A phenylalanine in a loop of the target lies among the greasy side chains of a methionine, a leucine and a valine, with charged residues nearby. This is our site on the PTS system IIA component, Glc family, from Clostridiaceae, and the binder is a 90-residue minibinder.

The target sequence, possibly a single domain: MFDLIFKKANNEVVSPVSGKVLELSEVEDEAFKSGIVGEGIAIIPEDDIIKSPIDGRLAMIFKTNHAFAVLSDDGAEILVHIGMDTVRLNGEGFTRLIEEGQNIKKGQEIIKIDRKLIESRGYSIVTPVVITNPEKEVEIKVKSGDDVKAVRDVIFKYKLK

The starting binder: MRRRRRRRDRREAAERRARADERLREAGYPGAEAVLNNPRHVTFYLGNETFDGRLLDDDDDIERVREQAREVAEEVLDDDDVKVDVFIIN

A model of the two together, with the target as the first chain:
């Protein structure tokens, strides 16, 4: 199949926040580094507003507000995990801007973070963005050190099997 | 096609998700969060610390968590042919 006619680019995942790209192999957390949770990349945020990387439903946001999952209409499950070990902050430095269960658009503001506070407590702000579906193909569109702008830049594409 | 069935299905899915979260938290996994990807697929996200402060850090712990999560999903979805994924993240 070669001469495809584009209908819609629903398979694109954009950066949820402006910042610098870090490949998952360089993330210090073993669950993300190993790929067991999913495939994707991480962002080192340079802004305090974390946005939805795809259209869909806000299927889950942790009670501590440090991670959320968006479920697209085609079944892609995208996890955005803000920081490393940040569950231990027990919500300090994270403010949810929208409740789970809502339909959301790419670029919808989801969580406000206080990067300085998080780092002052000794926590990394490195933010994995991964597709957790077991049967998928991923095409990474960026590499470590790239600068990305929230919503503007596609960070990876996926295809569900 | 049938509007009443679709509204009932959505309501039931939300109730099943909430029950799945509660059941895993009661089993000793604080912070457990379920995602019902579709009627036959549940994803659980949870931290590596149990209620009593023990860390889930060996293969037996992980296997036990996966078995408990499967039991919860099968009960909540009333279906013994469901795909269950468990991710331990912090």
């Amino acid at each position: 199949m070669f001469d495809l006619i584009f209908k819609k680019a629903n398979n694109e995942v954009v950066s949820p926040v402006s910042g610098k790209v870090l490949e998952l192999s360089e993330v210090e957390d073993e669950a993300f580094k190993s790929g067991i949770v999913g495939e994707g990349i991480a962002i080192i945020p340079e802004d305090d507003i974390i946005k939805s990387p795809i259209d869909g439903r806000l299927a889950m946001i942790f009670k501590t507000n440090h991670a959320f999952a968006v479920l697209s209409d085609d079944g892609a499950e995208i996890l955005v995990h803000i920081g490393m070990d940040t569950v231990r902050l027990n919500g300090e430095g994270f403010t949810r801007l929208i409740e789970e269960g809502q339909n959301i658009k790419k670029g919808q503001e989801i969580i406000k973070i206080d990067r300085k506070l998080i780092e002052s407590r000794g926590y990394s702000i490195v933010t994995p963005v991964v597709i957790t579906n077991p049967e998928k193909e991923v095409e990474i569109k960026v590499k470590s050190g790239d600068d990305v702008k929230a919503v503007r830049d596609v960070i990876f594409k996926y295809k569900l099997k | 096609m049938r509007r009443r069935r679709r509204r009932r299905d959505r309501r039931e899915a939300a109730e099943r998700r909430a029950r799945a979260d509660e059941r895993l938290r009661e089993a000793g996994y604080p912070g457990a969060e379920a995602v019902l990807n579709n009627p036959r697929h549940v994803t659980f996200y949870l931290g590596n610390e149990t209620f009593d402060g023990r860390l889930l850090d060996d293969d037996d712990d992980i296997e036990r968590v996966r078995e408990q999560a499967r039991e919860v999903a099968e009960e909540v979805l009333d279906d013994d042919d469901v795909k269950v994924d468990v991710f331990i993240i912090n």

Every structure and outcome here is computed, and none has been measured.

That phenylalanine is the target's Phe62. The binder presents three strands to the site, with its first helix alongside. Each trial is compared with the baseline, the best design so far. Replacements are always in the binder, and the residues they contact are the target's.

## Trial 1: Positions 17 and 87

Arg17, in the first helix, forms a salt bridge with Glu100, while Phe87, in the third strand, rests on Val37 and Thr132. Suppose we swap in Arg17Met/Phe87Met. Would that be an upgrade?

No, the prediction is a downgrade. Met17 finds no lasting partner, and Met87 keeps only Val37. Either the missing charge or the missing ring could be responsible.

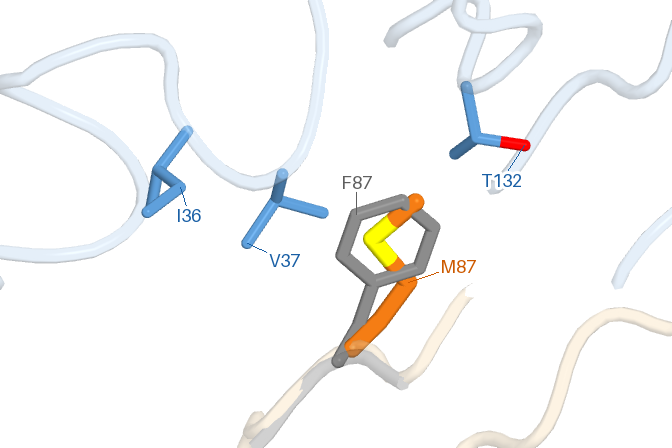
Phe87Met near target Ile36, Val37 and Thr132, with the old side chain gray, the new one orange and target residues blue. Only one of the repeated predictions is pictured each time, with dashes for its possible hydrogen bonds; the text goes by what most predictions agree on, which may be fewer bonds.

## Trial 2: Position 36

Leu36, in the first strand, only grazes Arg57 and Leu71. Does Leu36Val lose or gain affinity?

It loses predicted affinity. Val36 reaches Glu77, and contacts appear at Pro134 and Arg88, but the binder gives up hydrogen bonds to Gly75 and His66, and its Ile89 leaves Val37. A peripheral residue apparently can influence how the whole binder sits.

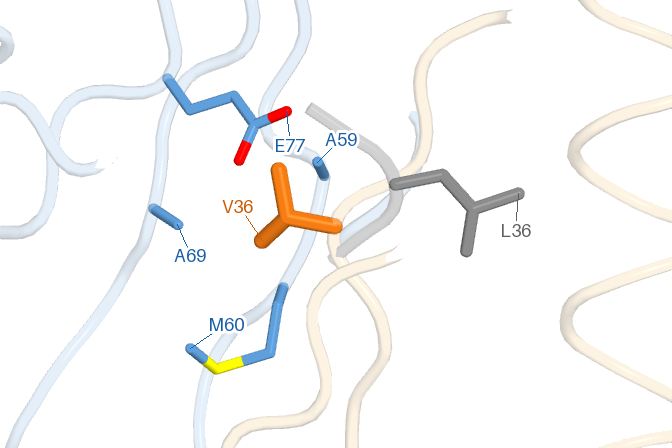
Leu36Val near target Ala59, Met60, Ala69 and Glu77, with the old binder laid onto the new pose.

## Trial 3: Positions 33 and 88

Glu33, in the first strand, lies against Met60 and Phe62 and hydrogen-bonds to the Lys63 backbone, close to the like charge of Glu100. Ile88, in the third strand, brushes Ala31. Judge Glu33Asp/Ile88Asn: does binding drop?

Yes, predicted binding drops sharply. The binder cannot be placed reliably, so we have no new contacts to read. Aspartate and asparagine both tend to suit strands poorly, which may matter.

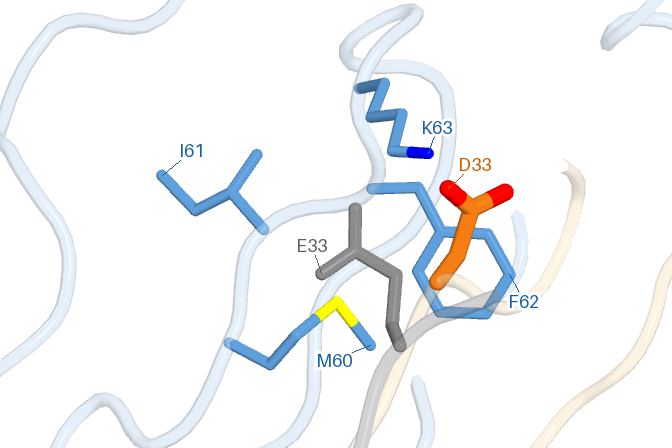
Glu33Asp beside target Met60, Ile61, Phe62 and Lys63.

## Trial 4: Positions 33 and 87

Glu33 covers Met60 and Phe62, and Phe87 covers Val37 and Thr132. Does Glu33His/Phe87Ile make the association less stable?

Yes, much less stable in the model. His33 retains only Met60, and Ile87 only Val37. The binder shifts, breaking the bridge from its Arg17 to Glu100 and lifting its Val35 off Ala59. Both replacements shed packing, so we cannot single one out.

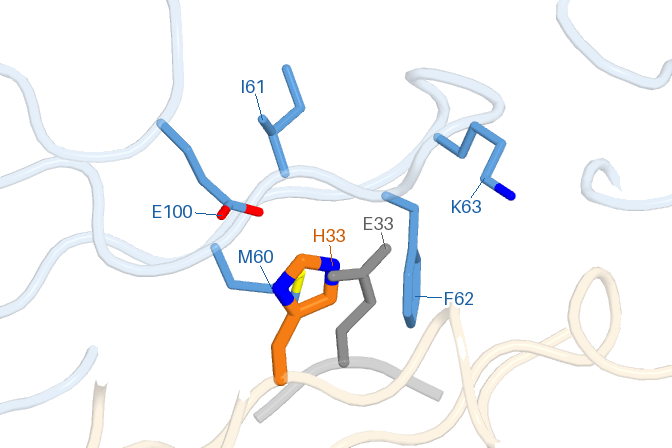
Glu33His beside target Met60, Phe62, Lys63 and Glu100.

## Trial 5: Positions 35 and 85

Val35, in the first strand, nestles against Ala59, Met60 and Glu77, while Asp85, in the third, skims Pro134. How does Val35Tyr/Asp85Trp affect the thermodynamic favourability of binding?

The computed favourability falls steeply, and no trustworthy complex emerges. A tyrosine may be too large for the space valine fills, although the tryptophan could also be at fault.

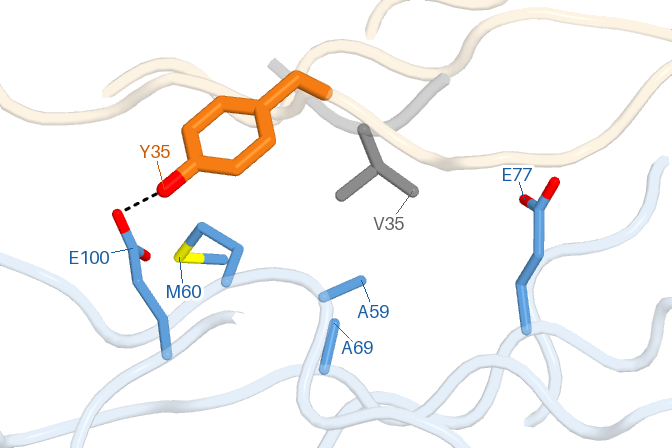
Val35Tyr among target Ala59, Met60, Ala69, Glu77 and Glu100.

## Trial 6: Positions 17 and 33

Arg17 pairs with Glu100, and Glu33 touches Met60, Phe62 and Lys63. Does Arg17Tyr/Glu33Leu give us a better or a worse binder?

A worse one, by prediction. Neither new side chain holds on to the target. The binder moves, picking up contacts with Lys63, Val87 and Arg88 while its Val35 leaves Ala59 and Glu77. Adding hydrophobic groups near a greasy patch does not guarantee that they settle on it.

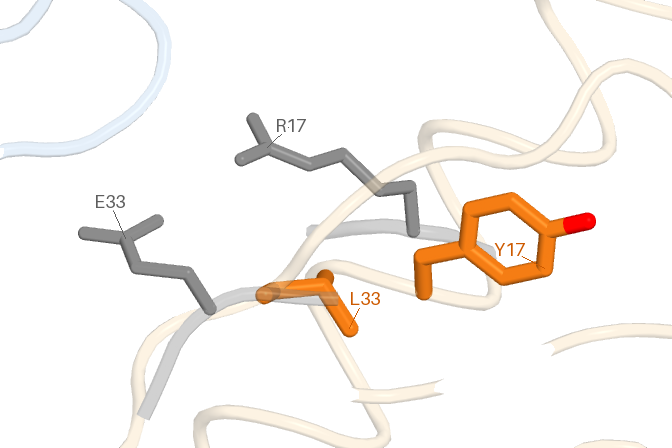
Glu33Leu and Arg17Tyr, with the old binder laid onto the new pose and no target residue close enough to draw.

## Trial 7: Positions 33 and 87

Recall that Glu33 sits on Met60 and Phe62, and Phe87 on Val37 and Thr132. Would Glu33Ala/Phe87Thr be an upgrade?

No, it is predicted to be a severe downgrade, with no dependable binding arrangement. Shrinking both side chains plausibly leaves too much hydrophobic surface uncovered.

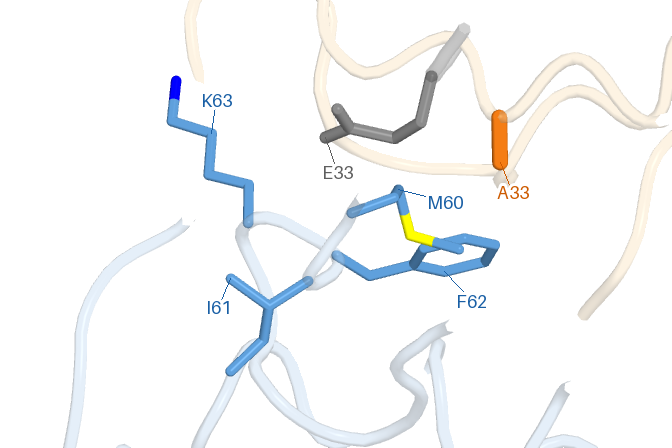
Glu33Ala next to target Met60, Ile61, Phe62 and Lys63.

## Trial 8: Positions 31 and 33

Gly31, in a loop, hardly reaches Phe62, while Glu33 lies on that ring and Met60, near Glu100. Does Gly31Tyr/Glu33Asn lose or gain affinity?

It gains predicted affinity and becomes the baseline. Tyr31 spreads over Phe62, Thr64 and Val87. Asn33 keeps Met60 and Phe62, dropping both the Lys63 hydrogen bond and the like-charge pairing. Elsewhere, binder His41 meets Pro134 and binder Asn90 lets go of His66. Extra burial and reduced repulsion could both contribute.

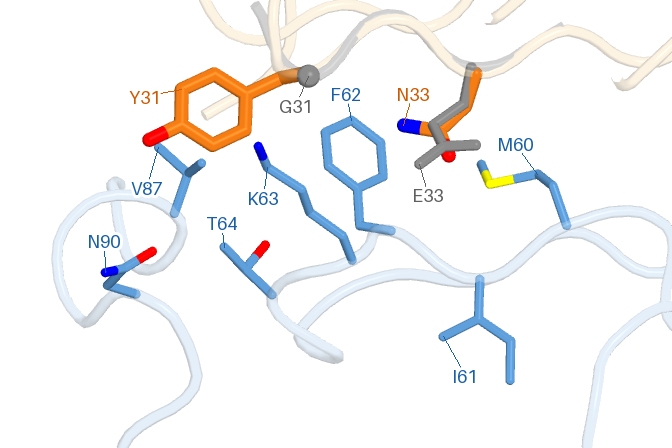
Glu33Asn and Gly31Tyr around target Met60, Phe62, Lys63, Thr64 and Val87.

## Trial 9: Position 83

Lys83, in the third strand, leans on Pro134. Judge Lys83Glu: does binding drop?

No, predicted binding holds steady, and we keep Lys83. Glu83 has no persistent partner, and small gains and losses elsewhere seem to cancel. The lysine's contact with Pro134 looks dispensable.

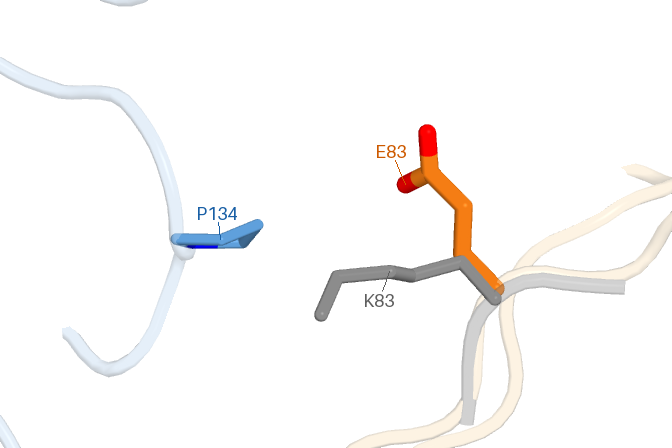
Lys83Glu near target Pro134.

## Trial 10: Positions 43 and 90

Thr43, in the second strand, hydrogen-bonds to Glu77. The terminal Asn90 rests on Val87 and makes backbone hydrogen bonds with Thr86 and Val87. Does Thr43Arg/Asn90Ile make the association less stable?

Yes, the modelled association is far less stable, and its geometry is uncertain. Arginine complements glutamate in charge but may not fit where a short hydroxyl side chain does. Isoleucine could equally disturb the terminus.

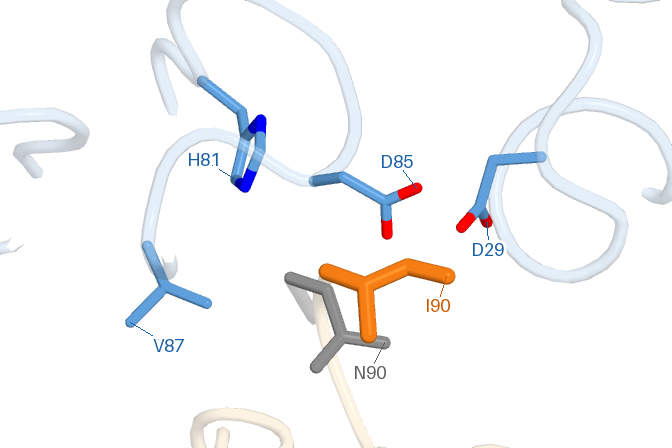
Asn90Ile near target Asp29, His81, Asp85 and Val87.

## Trial 11: Positions 83 and 89

In the third strand, Lys83 touches Pro134, and Ile89 sits in a pocket of Phe32, Val37, Phe62, Leu79 and His81. What does Lys83Met/Ile89Phe do to the favourability of binding?

It goes far down in the prediction, which yields no credible placement. Since position 83 tolerates glutamate, suspicion falls on a phenylalanine overfilling the pocket, though that replacement is not tested alone.

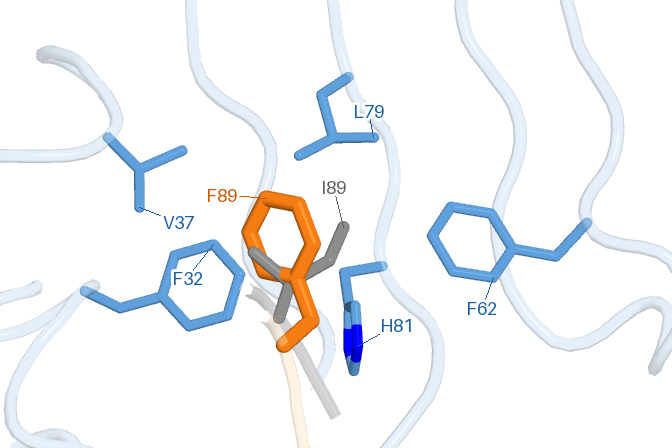
Ile89Phe among target Phe32, Val37, Phe62, Leu79 and His81.

## Trial 12: Positions 33 and 85

Asn33 lies on Met60 and Phe62, and Asp85 just reaches Pro134. Is Asn33Ser/Asp85Glu a better or a worse binder?

Neither: it is predicted to be comparable, so the baseline stands. Ser33 retains the same partners, Glu85 remains marginal, and binder Asn37 picks up Leu71. Another small, neutral, polar residue seems to serve at position 33.

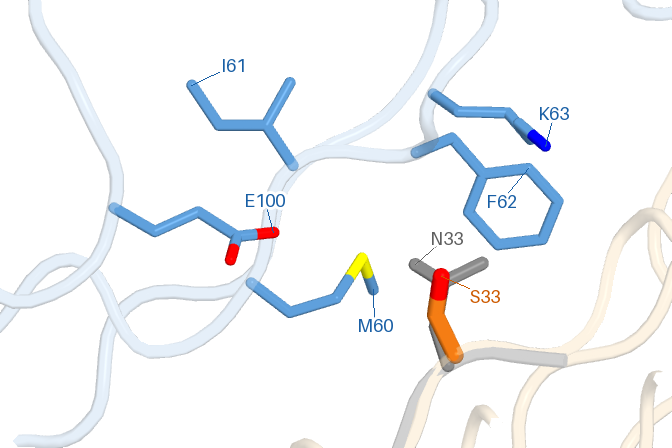
Asn33Ser beside target Met60, Phe62, Lys63 and Glu100.

## Trial 13: Positions 49 and 88

Glu49, in a loop, has no regular target partner, and Ile88 brushes Ala31. Suppose we introduce Glu49Phe/Ile88Arg. Is that an upgrade?

No, the model calls it a downgrade. Phe49 lands on the target's Arg88, while the binder's new arginine still only skims Ala31. Contacts form at Lys63 and Leu71, but binder Val35 loses Ala59 and binder Ile89 loses Leu79. Gains at the rim may not repay looser packing in the centre.

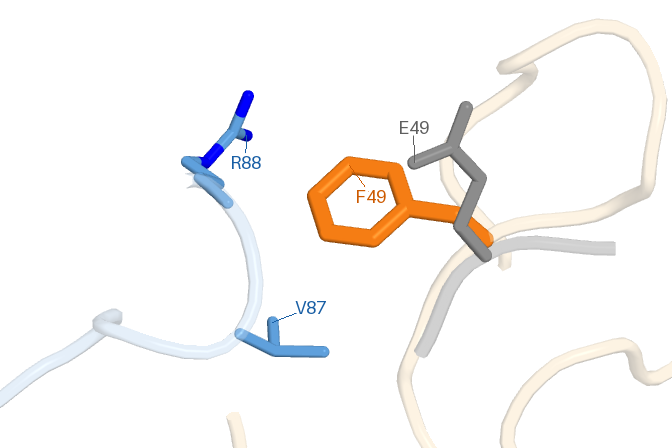
Glu49Phe near target Val87 and Arg88.

## Trial 14: Position 17

Arg17 now touches Met60 as well as bridging to Glu100. Does Arg17Glu lose or gain affinity?

It gains affinity in the prediction, and we carry it forward. Glu17 forms a salt bridge with Arg57, while binder Asn90 slips off Val87. Both charges have a partner within reach, but pairing with Arg57 appears preferable. The methionine and tyrosine tried earlier could form neither bridge.

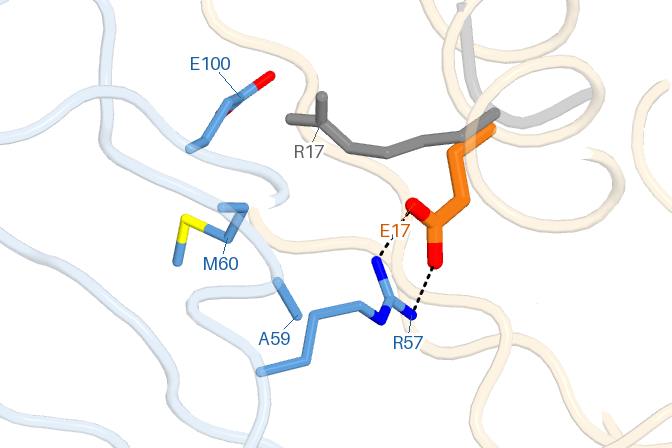
Arg17Glu among target Arg57, Ala59, Met60 and Glu100.

## Trial 15: Positions 41 and 48

His41, in the second strand, rests on Pro134, and Asn48, in a loop, grazes Arg88. Judge His41Arg/Asn48Asp: does binding drop?

No, predicted binding climbs, and this becomes the baseline. Arg41 stays on Pro134, and Asp48 makes a salt bridge with Arg88. Binder Arg10 also engages Asp73 and Asn103, while binder Lys83 leaves Pro134 and binder Asn90 exchanges a backbone bond to Asp85 for packing on Val87. The new charge pairs are a plausible explanation, but we cannot divide credit between the replacements.

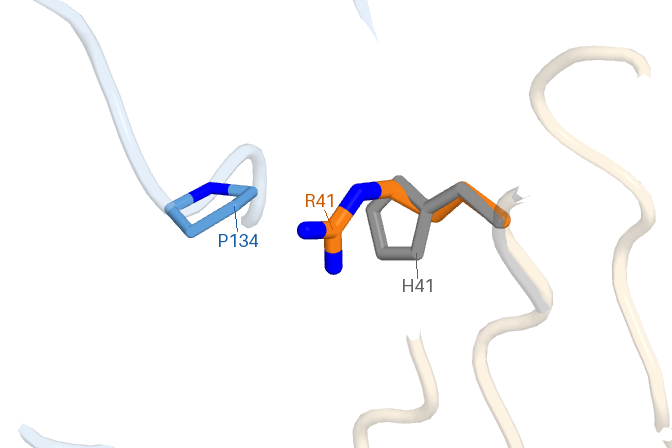
His41Arg beside target Pro134.

## Trial 16: Positions 14 and 66

Ala14, in the first helix, scarcely meets Arg57, and Arg66, in the second, makes no sustained target contact. Does Ala14Met/Arg66Ala make the association less stable?

Yes, it is predicted to be much less stable. Neither new residue engages the target. Binder Arg41 gains a bridge to Glu77, but binder Arg6 and Arg10 release Asp73, and Arg10 loses its hydrogen bond to Asn103. Methionine may displace the first helix, or losing Arg66 may unsettle the fold.

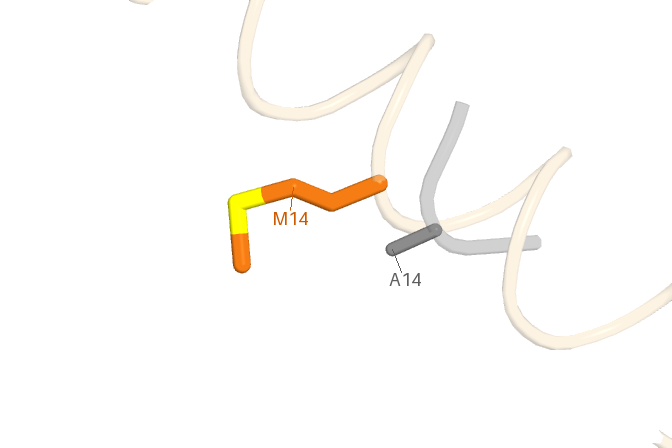
Ala14Met, with the old binder laid onto the new pose and no target residue near enough to draw.

## Trial 17: Position 10

Arg10, in the first helix, lies against Arg57 and Asn103, hydrogen-bonds to Asn103 and bridges to Asp73. How does Arg10Gln affect the favourability of binding?

The computed favourability is essentially unaffected, so Arg10 stays. Gln10 preserves the Arg57 packing and the Asn103 hydrogen bond, and binder Tyr31 gains a hydrogen bond to the target's Asn90. The bridge from position 10 to Asp73 therefore seems optional.

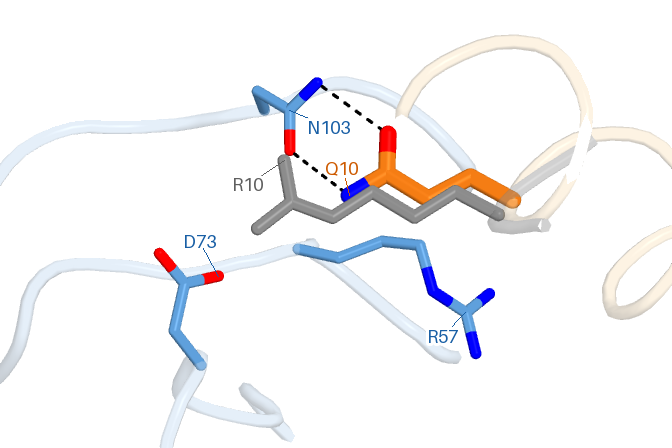
Arg10Gln near target Arg57, Asp73 and Asn103.

## What does this target want?

The best design is that of trial 15, carrying Arg17Glu/Gly31Tyr/Glu33Asn/His41Arg/Asn48Asp. It is predicted to bind far better than the start, with a confidently modelled interface.

Its sequence: MRRRRRRRDRREAAEREARADERLREAGYPYANAVLNNPRRVTFYLGDETFDGRLLDDDDDIERVREQAREVAEEVLDDDDVKVDVFIIN

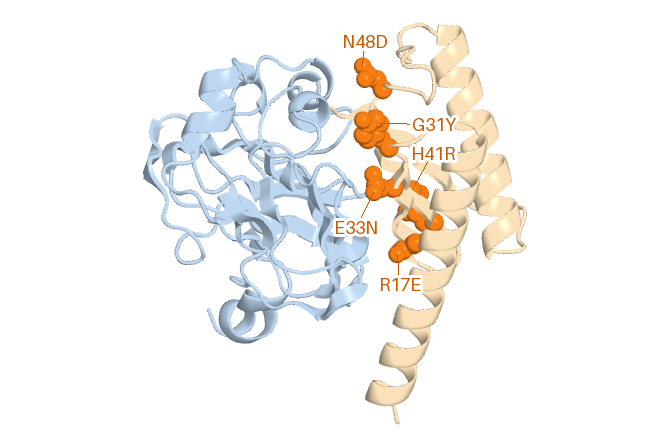
The final complex, with the target pale blue, the binder pale orange and side chains that differ from the start as orange spheres.

At the centre, the predictions favor closely fitted hydrophobic side chains: binder Ile89 in the pocket beside Phe62, Val35 on Ala59 and Met60, and Phe87 on Val37. Binder Tyr45, never replaced, spans Met60, Phe62 and Leu79, and joins Asn37 and Thr43 in hydrogen-bonding to the target's Glu77. The binder's terminal Asn90 adds backbone bonds to Thr86 and Val87.

Next to that core, they favor an aromatic ring at binder position 31, finally resting on Lys63 and Val87, together with a small neutral polar residue at 33. At the rim, they favor acids at 17 and 48, facing the target's Arg57 and Arg88. The first helix also holds Asp73 and Asn103, with arginine or glutamine serving at position 10.

The predictions discourage shortening Leu36. They also caution against added bulk at binder positions 14, 35, 43 and 89, and against removing the ring at 87, although each of those warnings comes from paired replacements and remains an inference.